The target was a GAF domain protein from Odoribacter, and the binder was a 126-residue nanobody.

Target sequence: MRDNTHAPMEMKHITPDVLMRLSIAFTSGSKFSQSLEKALELIGKISNHDRIYIIEVHHNMTYTITYNWHEKSLKAIPEEFRHNSLIYDRELVQQLCTQNQVIIQESDVSGNPELAELLKATDCRQMLLLPLFESGSQFAFIAFTQCSTTHTWTPEEIKCLQDLSSVIALQLDNYQLIKRLTVHLKQERAARLELEIKQNHLRHWLQEIRPVWDQLKNKIEHPELPEVTSLEQHFTNLDKICSIPSVK

Starting nanobody: QVQLQESGGGLVQAGGSLRLSCAASGGTSNIRAMAWFRQAPGKAREFAAGIIVFYDITDYEDSVKGRFTISRDNAKNTMYLQMNSLKPEDTAVYYCAARVRGPPIIRPGDEAYLYWGKGTQVTVSS

Modelled complex:
Amino acid sequence: MRDNTHAPMEMKHITPDVLMRLSIAFTSGSKFSQSLEKALELIGKISNHDRIYIIEVHHNMTYTITYNWHEKSLKAIPEEFRHNSLIYDRELVQQLCTQNQVIIQESDVSGNPELAELLKATDCRQMLLLPLFESGSQFAFIAFTQCSTTHTWTPEEIKCLQDLSSVIALQLDNYQLIKRLTVHLKQERAARLELEIKQNHLRHWLQEIRPVWDQLKNKIEHPELPEVTSLEQHFTNLDKICSIPSVK
Amino acid sequence: QVQLQESGGGLVQAGGSLRLSCAASGGTSNIRAMAWFRQAPGKAREFAAGIIVFYDITDYEDSVKGRFTISRDNAKNTMYLQMNSLKPEDTAVYYCAARVRGPPIIRPGDEAYLYWGKGTQVTVSS
């Protein structure tokens, strides 16, 4: 009887099936970016949004848009908006951190011409921004956009989107931690290899010099002199430090 | 791991000023946000002011906005609360709190703050 066209957002609570599908996206052997994009697609489809993207905010207040999904009929976010952008000013970040949500209309650009250009370039009519996580020295936010219609986000819808976003936040935070640990481990391995090379060079130098010293020492008239015994002790200490096991 | 120690409380006349300090030690590189909470006699503990470490992003409860200023010295791992134009209603035990993880918001709820100081008494006489 009534048209089955619903309000722009009908999701009022998360079902166990949605939570399981979202979690499963991250347990496959796929690359993290593919898993995250599948999760954003799931959220976009069930919540009836046209585009979802994640913004990472750096300490210098520049921004990177790192992960995104959009409906197939829409254009990708232009590259000039993806890296080192100043689109999101300090006042907007202040609002996000204190109010837990910001809603931006295409008609309300707040004197921010870069944001106005992004909204126009992405056909964005309305955007809901939610905080995602704080990790290391960065903030992250998630944007939910409506491009074809206007939308009124109810408190129940926002709470549901916040809960779904918390799953995303956990996975992204874990991925960034693993990535940092991997870089650290690679750096430690490289440093150990460089130290081994330097130790081998020192060992070879001692192998070349030691016979010369032994020959000279045998020709010294007074081998008991403090200078001679001191120098012999230095060579002995260096042999010990370098652990010349191949001289056996 | 994180340990918080408040200081600077005391007795002051209405209209006066105090500066509270909260020194953090142990595991401090992991602190993401710090806050001052206060608890008046017979009342629930309430948020007063908070700061996100390294960004100078702050928030205040409405009743203290414009009178209280929160700041942090990152080199000393010390948070401050400058309290001006004090009123008898500001009489409370003031607690320093810190959290090490969570979303980039100052008011995620009391339970998000895992580390608490023992509190310092502020008394404002009329």
């Amino acid at each position: 009887m009534r048209d089955n066209t619903h309000a722009p957002m009908e999701m009022k609570h998360i079902t166990p099936d949605v939570l399981m599908r979202l979690s499963i996206a991250f347990t496959s052997g796929s690359k993290f970016s593919q898993s995250l994009e599948k999760a954003l697609e799931l959220i976009g489809k069930i919540s009836n949004h046209d585009r979802i993207y994640i913004i990472e905010v750096h300490h210098n207040m520049t921004y990177t848009i790192t992960y995104n999904w959009h409906e197939k009929s829409l254009k990708a976010i232009p590259e000039e908006f993806r890296h080192n952008s100043l689109i999101y000013d300090r006042e907007l970040v202040q609002q996000l951190c204190t109010q837990n949500q910001v809603i931006i209309q295409e008609s309300d650009v707040s004197g921010n011409p870069e944001l106005a250009e992004l909204l126009k370039a992405t056909d964005c009519r309305q955007m809901l921004l939610l905080p995602l996580f704080e990790s290391g020295s960065q903030f992250a936010f998630i944007a939910f956009t409506q491009c074809s219609t206007t939308h009124t986000w109810t408190p129940e819808e926002i709470k549901c989107l916040q809960d779904l976003s918390s799953v995303i936040a956990l996975q992204l935070d874990n991925y960034q931690l693993i990535k940092r640990l991997t870089v650290h481990l690679k750096q430690e391995r490289a440093a150990r290899l460089e130290l081994e090379i330097k130790q081998n060079h020192l060992r070879h130098w001692l192998q070349e010099i030691r016979p010369v010293w032994d020959q000279l020492k045998n020709k010294i008239e007074h081998p008991e002199l403090p200078e001679v015994t001191s120098l012999e002790q230095h060579f002995t200490n260096l042999d010990k430090i370098c652990s010349i096991p191949s001289v056996k | 791991q994180v340990q918080l120690q408040e200081s600077g409380g005391g007795l002051v006349q209405a209209g006066g000023s105090l500066r509270l300090s909260c020194a953090a030690s142990g595991g401090t590189s992991n602190i993401r946000a710090m806050a001052w909470f206060r608890q008046a006699p017979g009342k629930a503990r309430e948020f007063a002011a908070g700061i996100i470490v390294f960004y100078d992003i702050t928030d205040y409860e409405d009743s203290v906005k414009g009178r209280f200023t929160i700041s942090r010295d990152n080199a000393k791992n010390t948070m401050y609360l400058q309290m001006n134009s004090l009123k008898p209603e500001d009489t409370a035990v003031y607690y320093c709190a810190a959290r090490v993880r969570g979303p980039p918001i100052i008011r995620p709820g009391d339970e998000a703050y895992l580390y608490w100081g023992k509190g310092t008494q502020v008394t404002v006489s009329s």

Residues are numbered sequentially along each chain, not by an antibody scheme. The site on the target combined a helical stretch from Arg90 to Thr98, strand residues including Met61, Pro131, Phe133 and Phe139, and loops bearing His59, Asn100 and Ser137, with Asp173 on another helix. The nanobody met it mainly through CDR2 and CDR3.

All structures and binding effects here are model predictions, not experimental findings. Each step mutated the best design so far, called the reference, which at first was the starting nanobody.

## Step 1: CDR2 and CDR3

Ile52Arg, Asp59Thr, Arg99His and Gly102Arg yielded a binder predicted to grip less firmly than the reference, and were dropped. Ile52 had rested against target Cys97 and Phe139, and Asp59 against target Thr98. In CDR3, Arg99 had no steady partner and Gly102 only grazed target Phe133 and Glu134. The variant could not be placed reliably. A charge on the nonpolar patch beneath position 52 was a plausible cause, though not an isolated one.

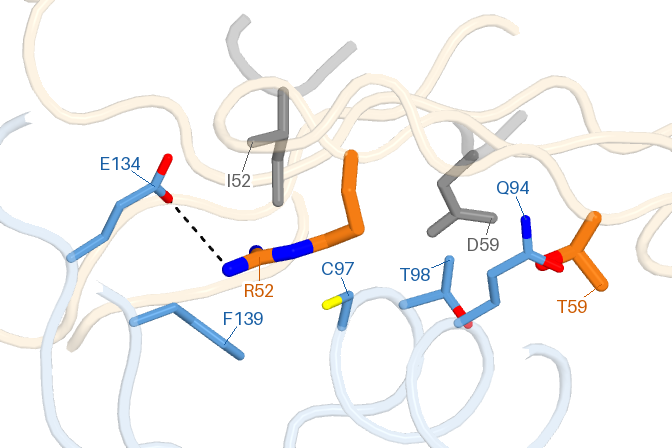
Ile52Arg and Asp59Thr near target Cys97, Thr98 and Phe139, with old side chains gray, new ones orange and target residues blue. Here and below, any dashes link polar atoms that lie close in one sampled model; the discussion ignores those that don't recur across predictions.

## Step 2: Position 55 and CDR3

With Tyr55Glu, Gly102Glu, Pro104Tyr and Ile106Val, predicted affinity declined, and the reference stood. Tyr55 had hydrogen-bonded to the backbone of target Val57 and Ser137 while lying against His58, His59, Met61 and Phe139. Pro104 had nestled among target Pro131, Phe133, Phe139 and Phe141. No dependable pose emerged, perhaps because both of these well-packed rings were replaced at once.

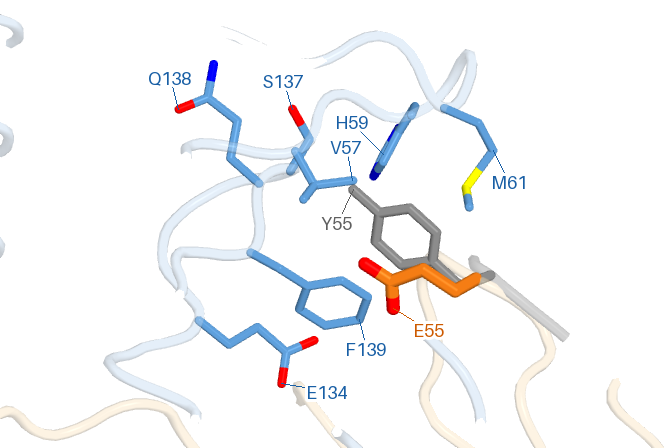
Tyr55Glu, with the variant laid onto the earlier design's pose, near target Val57, His59, Met61 and Phe139.

## Step 3: Positions 105 and 106

The Ile105Leu and Ile106Val variant was predicted to bind better and became the reference. Leu105 kept isoleucine's contacts with target Asn100 and Pro131 and also reached Cys97. Position 106 made the same backbone-to-backbone hydrogen bond with target Cys97 as before. Leucine branches one carbon farther out than isoleucine, which may have suited this spot, although the two mutations were not tested separately.

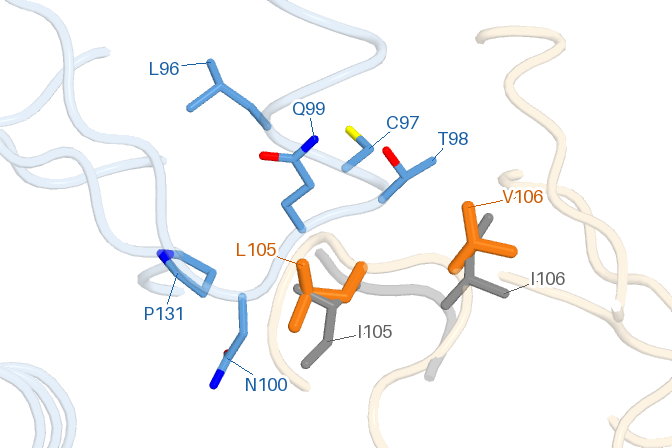
Ile105Leu and Ile106Val beside target Cys97, Asn100 and Pro131.

## Step 4: Position 55

Tyr55Leu was a computed improvement on the reference and was carried forward. The tyrosine had hydrogen-bonded to the backbone of target Val57 and spread across His58, His59, Met61 and Phe139. Leucine kept the Met61 contact and made a backbone hydrogen bond to target Arg90. Meanwhile the binder's Phe54 picked up target Val57, His58 and Phe139. The smaller side chain apparently let its neighbour settle into the vacated space, outweighing the loss of tyrosine's own contacts.

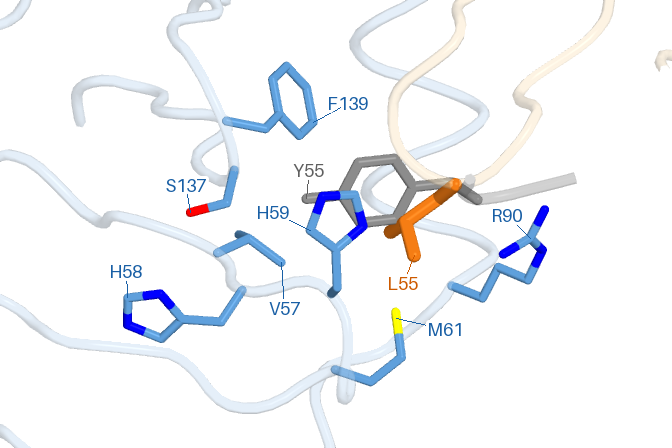
Tyr55Leu among target Val57, His58, Met61, Arg90 and Phe139.

## Step 5: Positions 105 and 106

Once Leu105Ile and Val106Ile were made, binding was expected to decrease, so the reference was kept. Restoring the original pair cost position 105 its contact with target Cys97, while the backbone hydrogen bond at 106 survived. This mirrored step 3 in a new background and supported the idea that reaching Cys97 mattered.

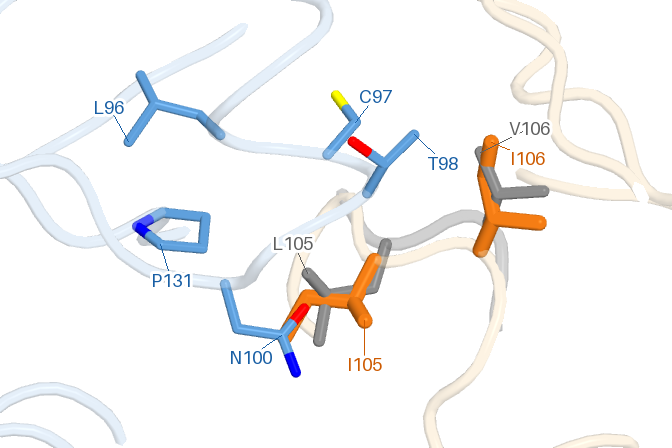
Leu105Ile and Val106Ile beside target Cys97, Asn100 and Pro131.

## Step 6: Positions 52 and 54

Ile52Glu with Phe54Val gave a binder predicted to hold far less firmly, and the pair was discarded. Ile52 had touched target Cys97, while Phe54 covered target Val57 to His59 and Ser137 to Phe139. The variant's placement was uncertain. A carboxylate would pay a price for burial at 52, and valine could hardly span what phenylalanine had, so either might have been responsible.

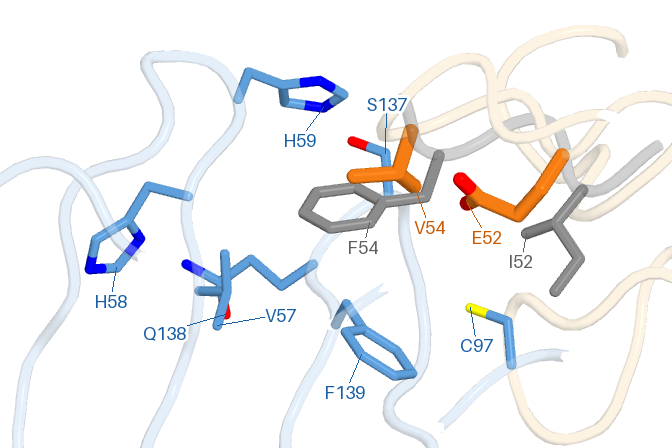
Phe54Val and Ile52Glu near target His59, Cys97, Ser137 and Phe139.

## Step 7: CDR2 and CDR3

For Phe54Thr, Asp56Gln, Pro103Ile and Val106Tyr, modelled affinity fell sharply, leaving the reference unchanged. Asp56 and Pro103 had only brushed target Arg90 and Leu132, respectively, and Val106 had bonded to target Cys97 through its backbone. With no trustworthy pose to inspect, the likeliest suspect was the small, polar threonine replacing the broad Phe54 contact, though tyrosine might also have crowded position 106.

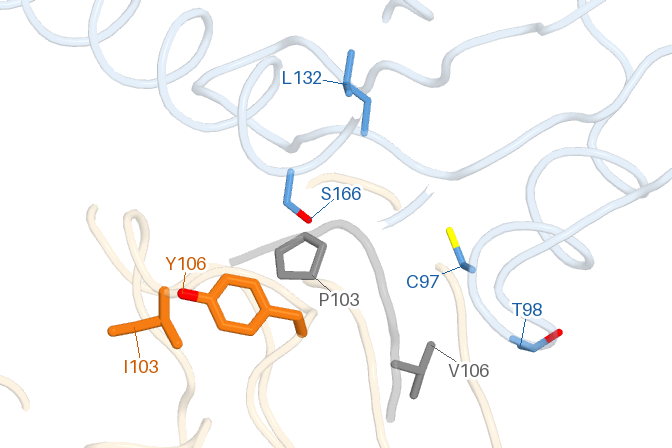
Val106Tyr and Pro103Ile, with the variant laid onto the earlier design's pose, near target Cys97, Thr98 and Leu132.

## Step 8: CDR2 and CDR3

The variant carrying Leu55Tyr, Ile57Val, Arg99Leu and Leu105Phe was predicted to bind much worse and was set aside. It found no well-defined position on the target. The set undid step 4 and shortened Ile57, which had leaned on target Val93, Gln94 and Cys97. It also put an aromatic ring where Leu105 had fitted among target Cys97, Asn100 and Pro131. Arg99 had scarcely met the target, so the other changes seemed likelier causes.

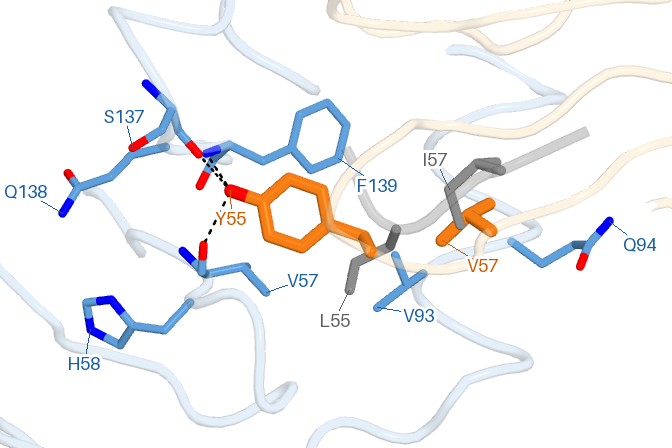
Leu55Tyr and Ile57Val near target Val57, His58, Val93, Gln94 and Phe139.

## Step 9: CDR2 and position 105

Ile52Leu, Phe54Pro, Asp59Glu and Leu105Pro were a large predicted regression and were not kept. The binding mode was left unresolved. Ile52Leu and Asp59Glu were conservative changes, facing target Cys97 and Thr98. The prolines, however, removed two substantial hydrophobic side chains and restricted the backbone of both loops, which could explain the loss.

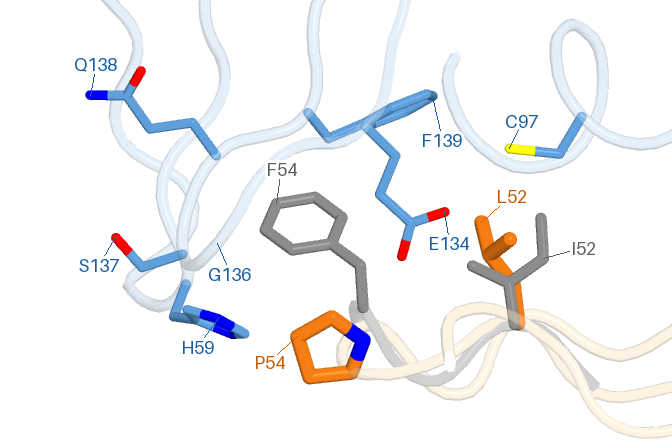
Phe54Pro and Ile52Leu, with the variant laid onto the earlier design's pose, near target His59, Cys97 and Phe139.

## Step 10: Positions 101 and 105

With Arg101Thr and Leu105Glu, binding was expected to drop steeply, and the reference remained. Thr101 lost arginine's salt bridge to target Asp173, although the binder's Arg32 took up that partner. Glu105 hydrogen-bonded to target Asn100 but gave up Cys97 and Pro131. The new polar interactions apparently did not make up for the lost packing and the original salt bridge.

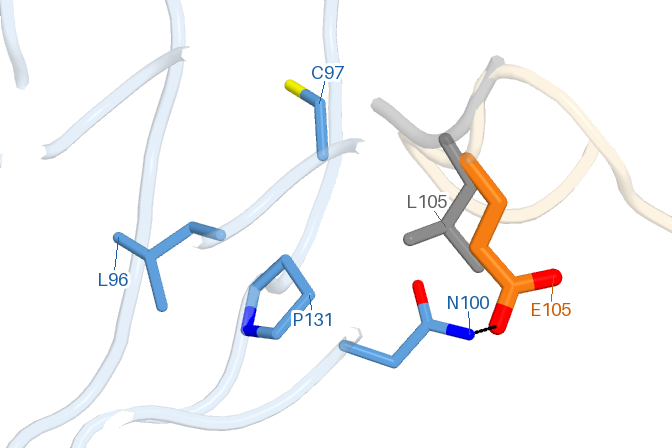
Leu105Glu beside target Cys97, Asn100 and Pro131.

## Step 11: All three CDRs

Asn30Ser, Ile52Leu, Phe54Leu and Ala112Glu produced a binder predicted to grip more firmly, and it became the reference. Leu52 touched target Phe139 as well as Cys97. Leu54 gave up target Val57 and His58 but retained His59 and Ser137 to Phe139, and the binder's Leu55 also gained Phe139. Positions 30 and 112 had no steady contacts before or after. Leucines closing around Phe139 offered a reasonable explanation, though no single mutation could be credited.

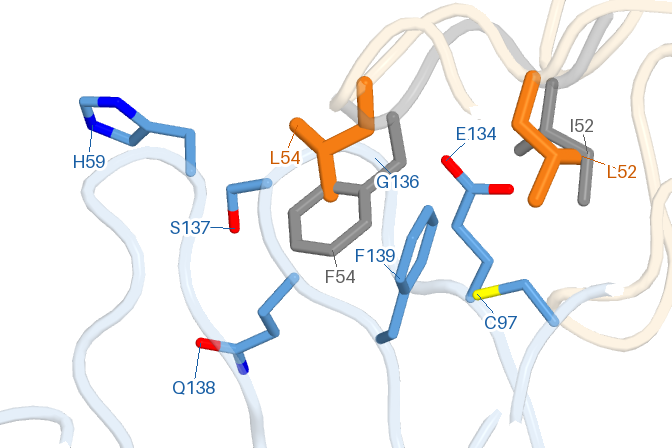
Phe54Leu and Ile52Leu near target His59, Cys97, Ser137 and Phe139.

## Step 12: CDR2 and position 102

Under Leu52Val, Leu55Ala, Thr58Ala and Gly102Leu, computed affinity declined greatly, and none was retained. The variant could not be positioned with confidence. Shortening 52 and 55 probably hollowed out the packing over target Phe139. Thr58 and Gly102 had made backbone hydrogen bonds to target Gln94 and Glu134, respectively, and a bulky residue in place of glycine may have disturbed the latter.

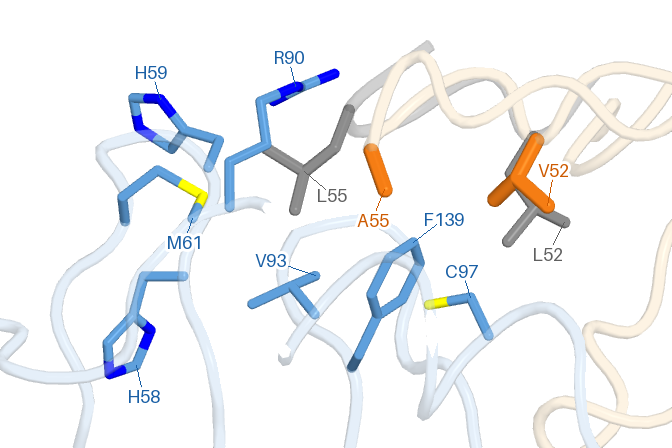
Leu55Ala and Leu52Val, with the variant laid onto the earlier design's pose, near target Met61, Cys97 and Phe139.

## Step 13: Position 103

The Pro103Ile variant was predicted to bind about as well as the reference, which stayed in place. Isoleucine kept proline's contact with target Pro131 and added Leu132. The position evidently did not require a proline, but the added contact brought no clear benefit.

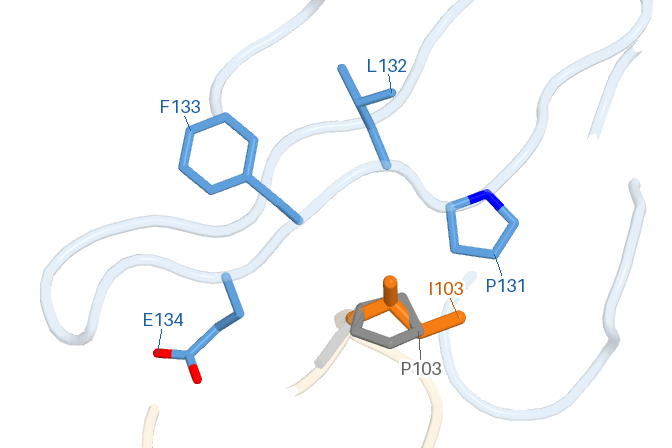
Pro103Ile beside target Pro131, Leu132 and Phe133.

## Step 14: Position 52

Leu52Ser was a major computed setback and was rejected. Leucine had bridged target Cys97 and Phe139, and with serine there the model no longer settled on a pose. As a lone mutation, this was the clearest evidence that the position mattered. A short, polar side chain presumably left that nonpolar patch unfilled.

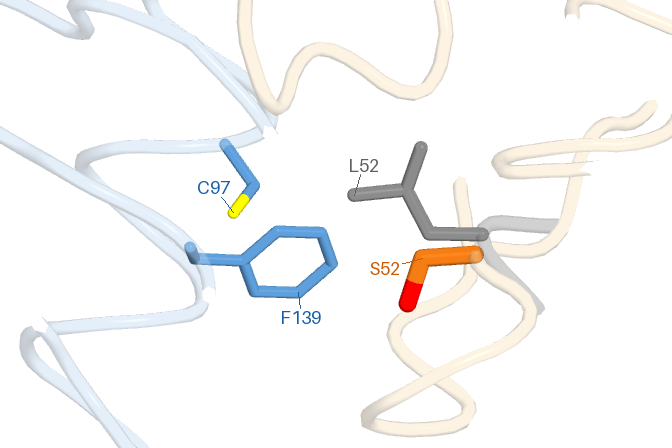
Leu52Ser facing target Cys97 and Phe139.

## Step 15: CDR1 and CDR2

After Arg32Pro, Leu52Phe, Leu54Ile and Leu55Glu, binding was expected to weaken greatly, so the reference held. Pro32 kept target Glu134 but lost Ser135 and Gly136, and Ile54 retained only Phe139. Glu55 formed a salt bridge with target Arg90 while losing His59 and Phe139. Phe52 kept leucine's partners and added target Glu134. These gains, and new contacts from binder residues 57 and 106, seemingly could not offset the thinner packing around His59 and the Ser135 to Phe139 stretch.

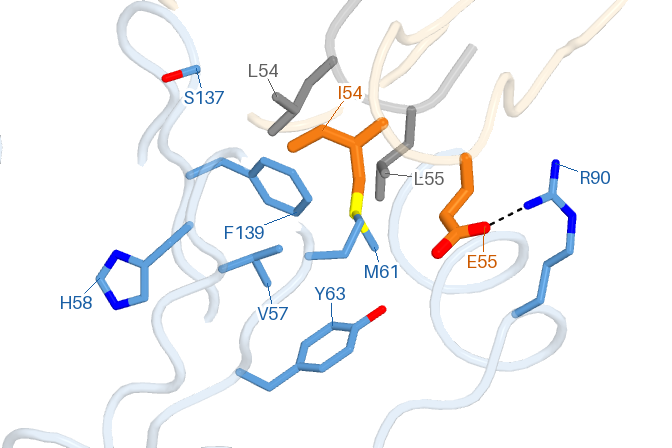
Leu55Glu and Leu54Ile near target Met61, Arg90, Ser137 and Phe139.

## Step 16: CDR2 and position 105

Leu54Val, Ile57Val, Thr58Ser and Leu105Val left the predicted grip far weaker, and were abandoned. Positions 57 and 58 kept their partners on the target helix. Val54, however, held only target His59, and Val105 lost target Cys97 and Gln99. The binder's Leu52 also came off Phe139, and Leu55 off His59 and Met61, although Pro104 gained Glu134. Trimming side chains appeared to loosen their neighbours as well.

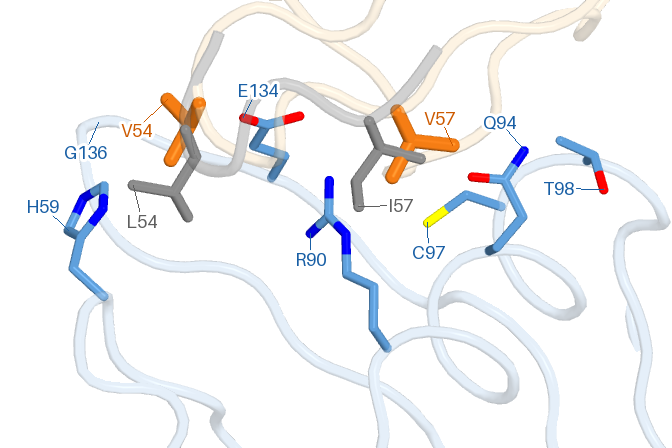
Leu54Val and Ile57Val near target His59, Gln94 and Cys97.

## Step 17: Positions 100 and 107

Val100Thr with Arg107Lys lowered the predicted affinity and was not adopted. Neither CDR3 position had a steady target contact before or after, so the contacts did not explain the result. An effect on loop shape was possible.

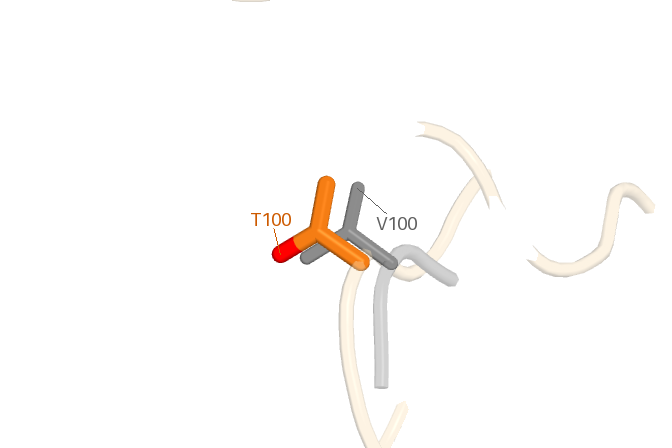
Val100Thr, with no target residue close enough to be drawn.

## The best design and what the target wants

The step 11 design was the best overall, carrying Asn30Ser, Ile52Leu, Phe54Leu, Tyr55Leu, Ile105Leu, Ile106Val and Ala112Glu. It was predicted to bind far better than the start, with moderate confidence in the modelled interface.

Final nanobody: QVQLQESGGGLVQAGGSLRLSCAASGGTSSIRAMAWFRQAPGKAREFAAGILVLLDITDYEDSVKGRFTISRDNAKNTMYLQMNSLKPEDTAVYYCAARVRGPPLVRPGDEEYLYWGKGTQVTVSS

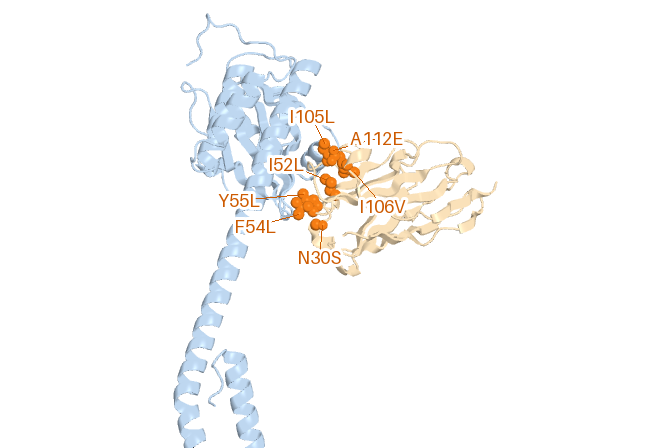
The whole final complex, with the target pale blue, the binder pale orange and side chains that differ from the start as orange spheres.

The predictions favored hydrophobic side chains of the right reach around target Phe139 and Cys97. In CDR2, that meant Leu52 bridging the two, Leu54 spanning His59 and Ser137 to Phe139, and Leu55 against His59, Met61 and Phe139. In CDR3, it meant Pro104 among target Phe133, Phe139 and Phe141, and Leu105 reaching from Pro131 to Cys97. Position 103 accepted proline or isoleucine.

Around this core, the favored design kept Ile57 against the target helix, Arg101 paired with target Asp173, and backbone hydrogen bonds from binder residues 55, 58, 102 and 106 to target Arg90, Gln94, Glu134 and Cys97, respectively.

The predictions argued most directly against serine at 52 and, alongside Phe54, against tyrosine at 55. Variants with charges at 52, 55 or 105, prolines at 54 or 105, or very short side chains at these core positions also fared poorly, though always with other mutations present. Where a new salt bridge or hydrogen bond came at the expense of the leucine packing, predicted binding was weaker.